Client: How does a nanobody grip a site that combines a partly greasy helix with a strand whose backbone offers hydrogen bonds? The target is the Paenibacillus UPF0102 protein FE782_22950.

Target sequence: MNGGRRKATGAAGEAAAAAYLRSVGYAVVASNWRCRYGEVDLVAEAKDGALVFVEVRTRSEGTLGRFGAPLESITPKKQATLRRCAQSYLQRLPSAPAAVRFDCIGVVLDADGRSVSINHVDNAF

Starting nanobody: QVQLVESGGGVVQTGDSLMLSCTVSGHTSDNPLMGWFRQTPRKQREFVAAISWDGEFTIYGNSVKGRFTVSRDNAKNMVYLRMNSLKPEDTAVYFCAVLRGGTTNVNNFNSYDYWGQGTQVTVSS

Backbone model:
């Protein structure tokens, strides 16, 4: 039985990132997409036709001394995993997208699970 | 060309409520996310709130959460900021702005391209 504050916090952060993406014109086409290599937090279509694989980083407000701390780099191992997952996703599509992109979205949540900060880095790697 | 005009500022007392309006005219990108910022003479513009075109995504700065509400009326091309329980610390020039595309931090004024002239709010103790 795996229920906990970390699972709920991560889900709230992913929901916030998805809502943000929709608000700026992305279509969110998958969430928590799994393959044999790992998991992709969000998959979205950009307005320009790019298929975007999104890593969501969620933090609680109480873990920061100051608002808006920079996103940490995605490790090379995580980058390789995400690229393999993207390849797997793309093989299942009927046609190739116009482009492929990997983004990172940082979300800071308050104690009630509401977003207090959104930081979106396109082409994170 | 996008034009933004803030109105509704004035001098009020601690504990009062005030509603600011932002009239949006000209051509904007589809489904723009709109933000409110405020500035005092010695500080950078502080993020106050943001709202998506459809009103379904909102985010608030920590200093105003629970006291301020952002909303919009698309039929009138207006965005509103309702400010309740005003404090002397809320004294500032208030600006509305439009989020640009690409790498963005919703809370950072550098992610916004079009700005109004601002409206002064002064809260007396």
């Amino acid at each position: 039985m795996n229920g906990g504050r970390r699972k709920a916090t991560g889900a709230a952060g992913e929901a916030a990132a998805a809502a943000y993406l929709r608000s700026v014109g992305y279509a969110v086409v998958a969430s928590n997409w799994r393959c044999r290599y790992g998991e992709v937090d969000l998959v979205a279509e950009a307005k320009d036709g790019a298929l975007v694989f999104v890593e969501v980083r969620t933090r609680s407000e109480g873990t920061l001394g100051r608002f808006g701390a920079p996103l940490e780099s995605i490790t090379p191992k995580k980058q390789a995993t995400l690229r393999r997952c993207a390849q797997s996703y793309l093989q299942r599509l009927p046609s190739a997208p116009a482009a492929v992109r990997f983004d990172c979205i940082g979300v800071v949540l308050d104690a009630d699970g509401r977003s207090v900060s959104i930081n979106h880095v396109d082409n994170a790697f | 060309q996008v034009q933004l005009v803030e109105s509704g500022g004035g001098v009020v007392q601690t504990g009062d409520s005030l509603m600011l309006s932002c009239t949006v005219s000209g051509h904007t990108s589809d489904n723009p996310l709109m933000g409110w910022f405020r500035q005092t003479p010695r500080k950078q513009r502080e993020f106050v709130a943001a709202i998506s075109w459809d009103g379904e995504f909102t985010i608030y700065g920590n200093s105003v959460k629970g006291r301020f509400t952002v909303s919009r009326d698309n039929a009138k091309n207006m965005v509103y900021l309702r400010m309740n329980s005003l404090k002397p610390e809320d004294t500032a020039v208030y600006f509305c702005a439009v989020l640009r595309g690409g790498t963005t931090n919703v809370n950072n004024f550098n992610s916004y391209d079009y700005w109004g002239q601002g409206t002064q709010v002064t809260v007396s103790s």

Consultant: All the structures and binding changes here are computed predictions, not observations. Numbering runs sequentially along each chain, not by an antibody scheme. Each variant is compared with the current lead, initially the starting nanobody.

Client: The binder's L33, in CDR1, rests against V24 on the target's helix. Does L33I make a better binder?

Consultant: No, it's predicted to be about the same. Isoleucine reaches the target's Y20 and S23 as well as V24, but one greasy side chain seems as serviceable as the other.

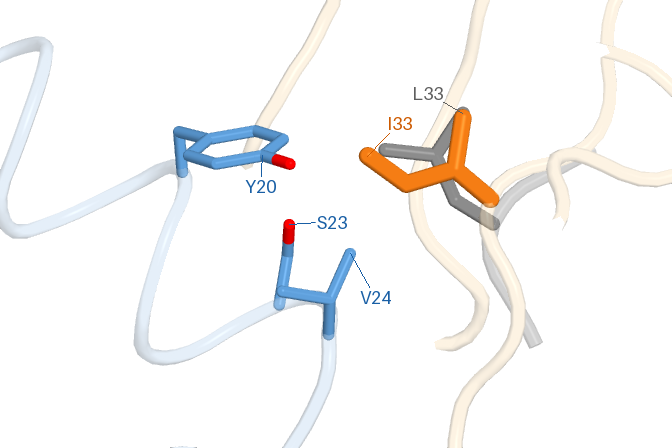
L33I beside the target's Y20, S23 and V24, with the old side chain gray, the new one orange and target residues blue. Each close-up shows one of several predicted models, with close polar atoms joined by dashes; the description keeps to bonds found in a majority of the models.

Client: In CDR3, T104 hydrogen-bonds to the target's Y20 and pairs backbones with H120. Does T104F tighten or loosen the modelled complex?

Consultant: It loosens it. The variant has no reliable pose, so I can only infer that a large ring suits this spot less well than a small polar side chain.

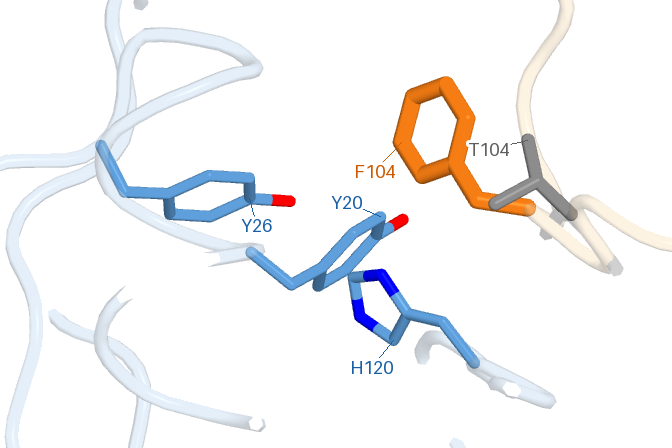
T104F with the target's Y20, Y26 and H120.

Client: V106, also in CDR3, nestles against the target's Y20 and I118 and pairs with the I118 backbone. Should I expect V106M to boost binding?

Consultant: No, expect a steep decline. The binder's placement becomes uncertain. Methionine is longer and lacks valine's strand-favoring branch, so it may disturb the pairing.

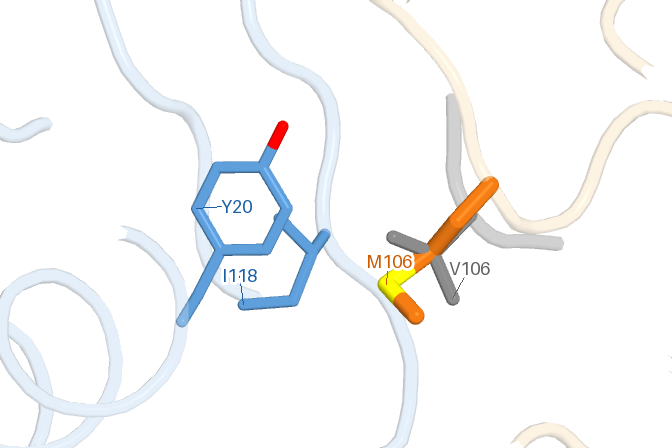
V106M with the target's Y20 and I118.

Client: D30 in CDR1 only grazes the target's K47. How would you classify the effect of D30R on binding?

Consultant: Essentially unchanged, in the prediction. Arginine finds no lasting partner, and the binder's L33 loses contact with V24. Reversing the charge presumably matters little this far out on the rim.

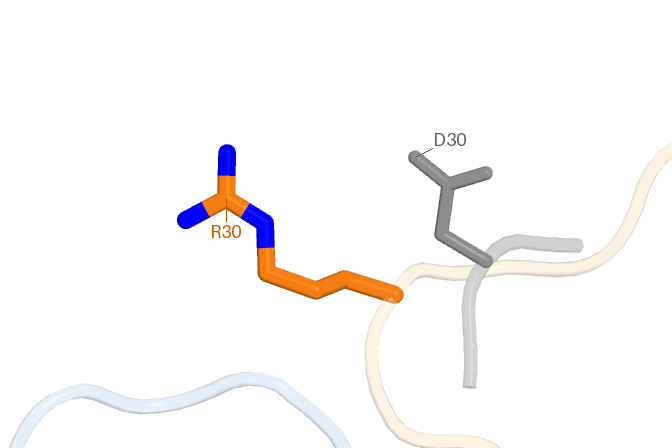
D30R, with no target residue near enough to draw.

Client: CDR3's N105 lies against the target's N119. Could you say whether N105Y is favorable?

Consultant: It's predicted to be strongly unfavorable. No trustworthy pose emerges. Position 105 sits between residues that pair with the target's strand, where a bulky ring may be hard to accommodate.

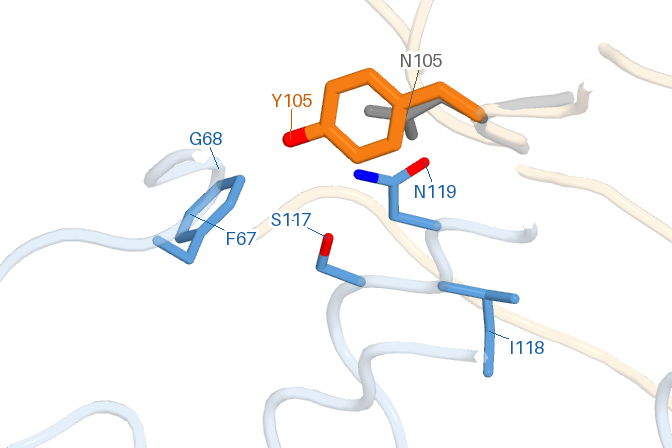
N105Y with the target's F67, G68, S117, I118 and N119.

Client: Back to L33 and its contact with the target's V24. Is L33D a good or bad idea?

Consultant: Bad idea; predicted binding drops sharply, and the pose is uncertain. Since isoleucine is tolerated, the likely trouble is putting a charge against a greasy patch, where it sheds water without gaining a partner.

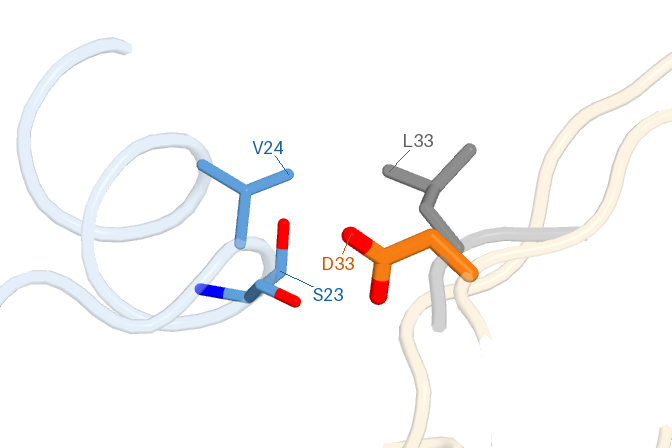
L33D laid onto the earlier design's pose, with the target's S23 and V24.

Client: N107 in CDR3 touches the target's F67 and S117 and hydrogen-bonds to the backbone of V116 and I118. Does N107Y improve the binder?

Consultant: No, the prediction is far worse. There's no dependable pose to inspect, but tyrosine probably cannot reproduce the short amide's bonds to the strand.

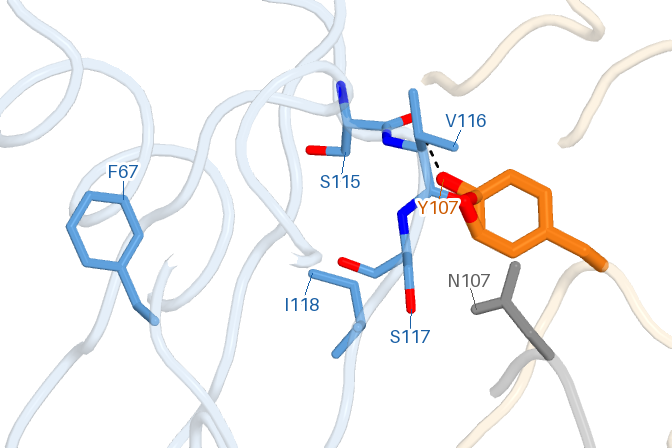
N107Y with the target's F67 and S115 through I118.

Client: CDR3's T103 leans on the target's V121 and hydrogen-bonds to both the side chain and backbone of D122. Does T103H tighten or loosen things?

Consultant: It loosens the modelled complex and leaves the pose in doubt. Histidine can hydrogen-bond too, but probably not with the reach and geometry of threonine's hydroxyl.

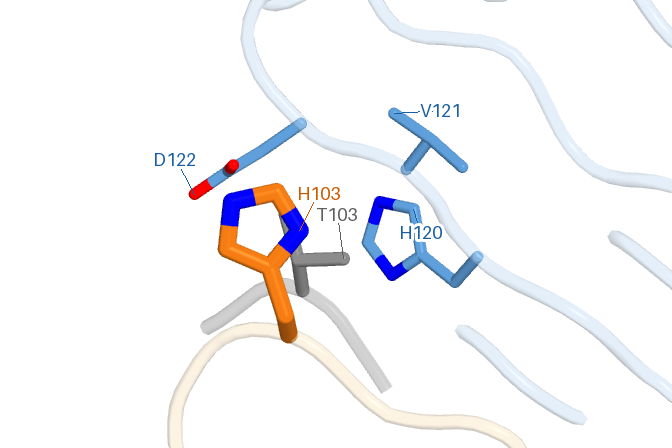
T103H with the target's H120, V121 and D122.

Client: Again V106, which contacts the target's Y20 and I118. Should I expect a boost from V106T?

Consultant: Yes, a boost is likely, and this variant becomes the current lead. Threonine keeps the packing and backbone pairing with I118 and adds a hydrogen bond to that backbone, though the Y20 contact and the binder's N107 bond to I118 disappear. Unlike methionine, it preserves valine's compact branched shape, while its hydroxyl plausibly satisfies the strand edge.

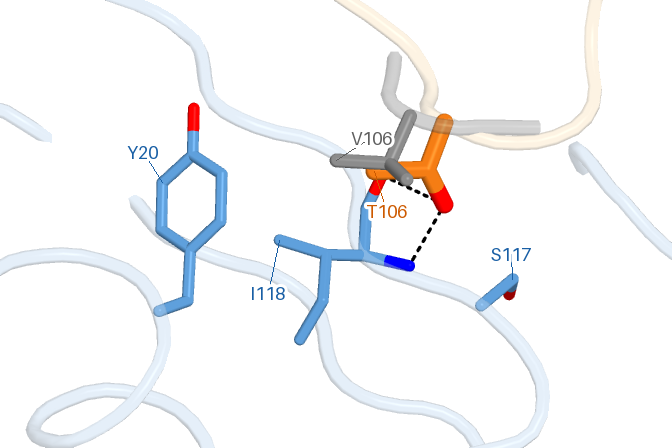
V106T with the target's Y20, S117 and I118.

Client: N31 in CDR1 brushes the target's S23, V24 and K47. How would you classify binding with N31P?

Consultant: Decreased, according to the model. Proline just skims S23, while the binder's T106 gains contact with Y20. These contacts don't explain the decline.

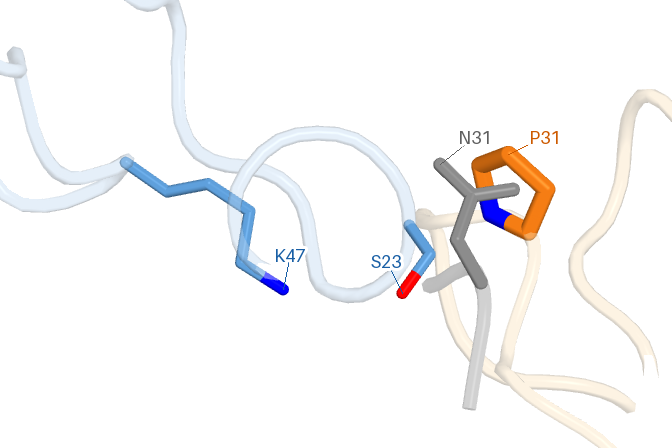
N31P with the target's S23 and K47.

Client: In CDR2, S52 sits against the target's S23. Is S52G a favorable mutation?

Consultant: Yes, predicted to be highly favorable, so it joins V106T in the current lead. Glycine itself hardly meets S23, but the binder's W53 now forms a backbone hydrogen bond with it, and N31 settles against the target's V24 and G25. Removing the side chain apparently lets both loops approach the end of the helix.

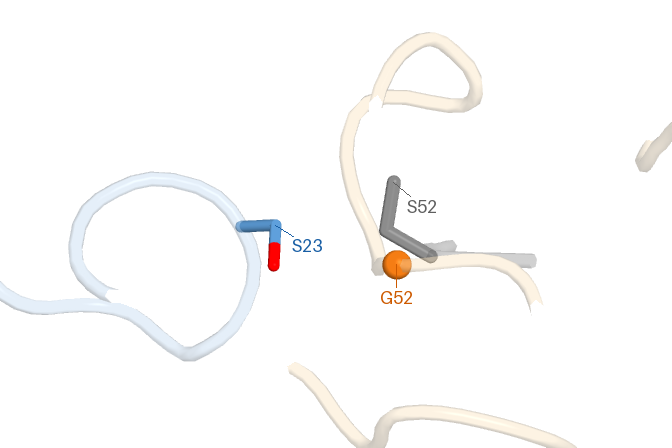
S52G with the target's S23.

Client: N31 now packs against the target's V24 and G25 and hydrogen-bonds to K47. Is N31P a good or bad idea in this setting?

Consultant: Neither, really. Predicted binding holds steady, although proline makes no stable contact and the binder's D54 leaves S23. The contacts don't explain why it is tolerated now, but a mutation's effect can depend on the surrounding design.

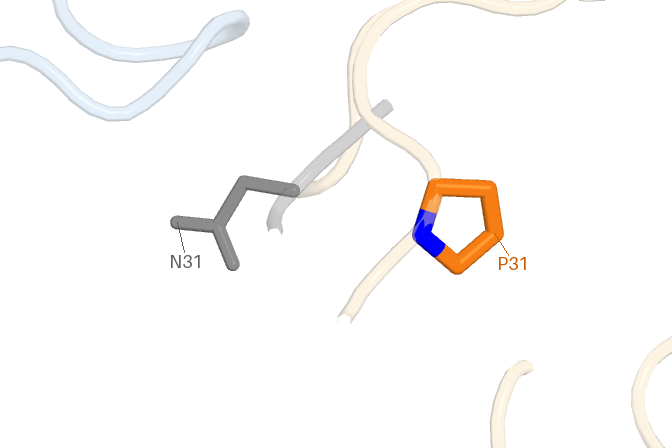
N31P with the old binder laid onto the new pose and no target residue near enough to draw.

Client: CDR2's F57 covers the target's A19, Y20, S23, S115 and I118. Does F57L make a better binder?

Consultant: No, it's predicted to be no different. Leucine keeps only Y20 and I118. The binder's I59 gains I118, and T104 and T106 engage Y20, while N31 loses V24, and W53 and D54 lose S23. Those gains and losses may cancel.

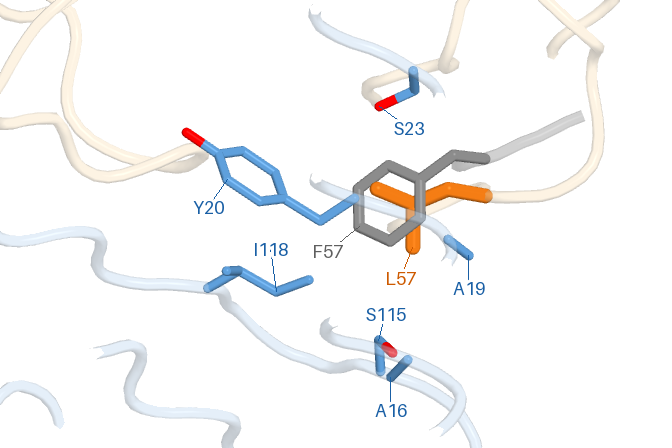
F57L with the target's A16, A19, Y20, S23, S115 and I118.

Client: In the current lead, T104 simply pairs backbones with the target's H120. Does T104F tighten or loosen this complex?

Consultant: It loosens it in the model. Phenylalanine keeps the pairing and packs against Y20 and H120, but the binder's D30 loses a salt bridge it has in the current lead with K47. The ring fares worse in both settings, perhaps because its bulk shifts how the binder sits.

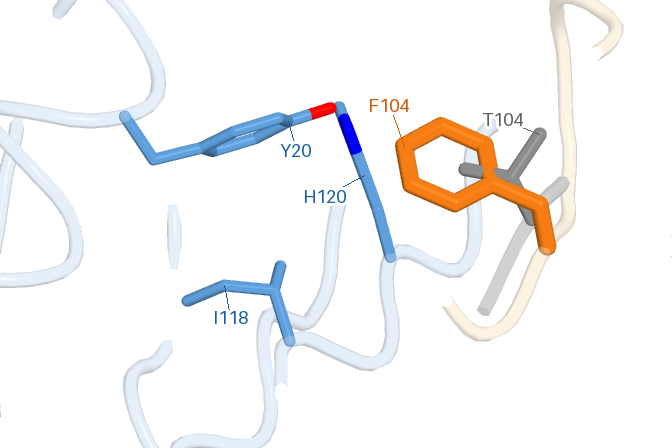
T104F with the target's Y20, I118 and H120.

Client: G101 in CDR3 has no persistent contact with the target. Should I expect G101L to help binding?

Consultant: No, expect little change. Leucine finds no partner either, so it probably adds nothing to the interface. The salt bridge from the binder's D30 to K47 also goes, suggesting that its loss alone cannot explain the T104F result.

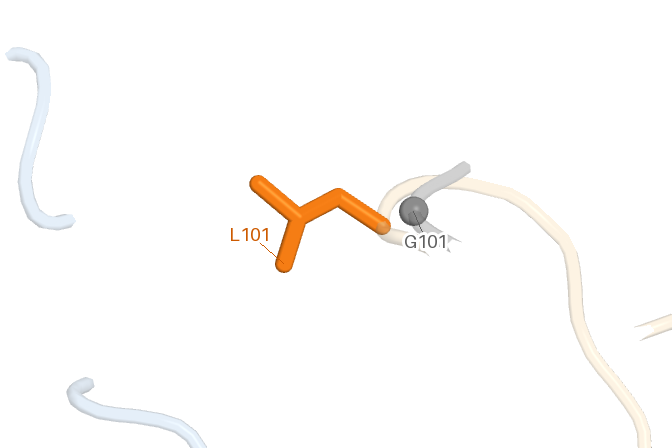
G101L, with no target residue near enough to draw.

Client: G52 only just reaches the target's S23. How would you classify binding with G52Y?

Consultant: Greatly decreased, in the prediction. Tyrosine packs against the target's Y20 and V24, but the binder's N31 loses V24 and G25, and D30 loses its salt bridge. With glycine ahead of both serine and tyrosine, a side chain here seems to act as a wedge.

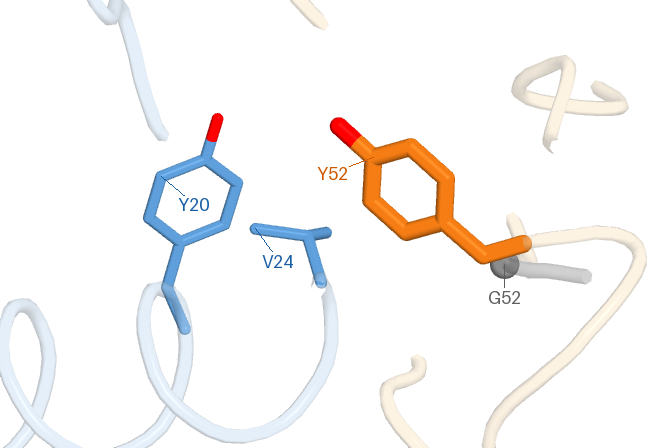
G52Y with the old binder laid onto the new pose, beside the target's Y20 and V24.

Client: Which design comes out best overall?

Consultant: The one carrying V106T and S52G. It has a confidently modelled interface and is predicted to bind far better than the start.

Final nanobody: QVQLVESGGGVVQTGDSLMLSCTVSGHTSDNPLMGWFRQTPRKQREFVAAIGWDGEFTIYGNSVKGRFTVSRDNAKNMVYLRMNSLKPEDTAVYFCAVLRGGTTNTNNFNSYDYWGQGTQVTVSS

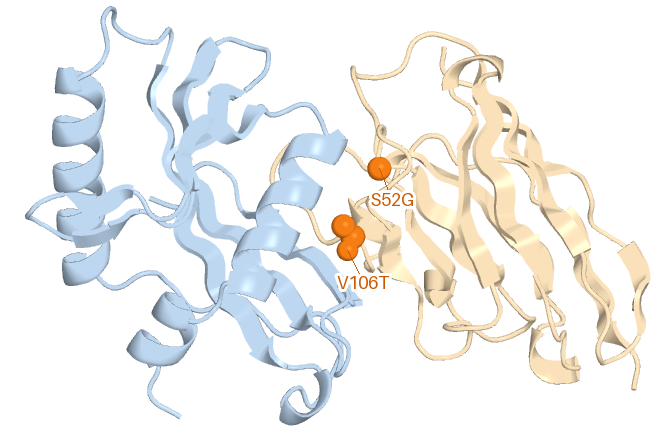
The final complex, with the target pale blue, the binder pale orange and the positions that differ from the start as orange spheres.

Client: So what does this target want from a binder?

Consultant: The predictions favor compact polar residues in CDR3 along the target's strand from V116 to D122: threonine at binder positions 103, 104 and 106, and asparagine at 105 and 107. Every larger replacement tried there fares worse.

Against the helix, they favor glycine at 52 for a close approach, with hydrophobic side chains nearby: leucine or isoleucine at 33, and phenylalanine or leucine at 57. The binder's I59 packs on the strand, while its framework residues N62 and K65 bond to the target's E61 and D110, though these three are untested. Positions 30 and 101 appear more forgiving, and 31 depends on context. Avoid a negative charge at 33 and bulk at 52 or along 103 to 107, even where it offers extra contacts.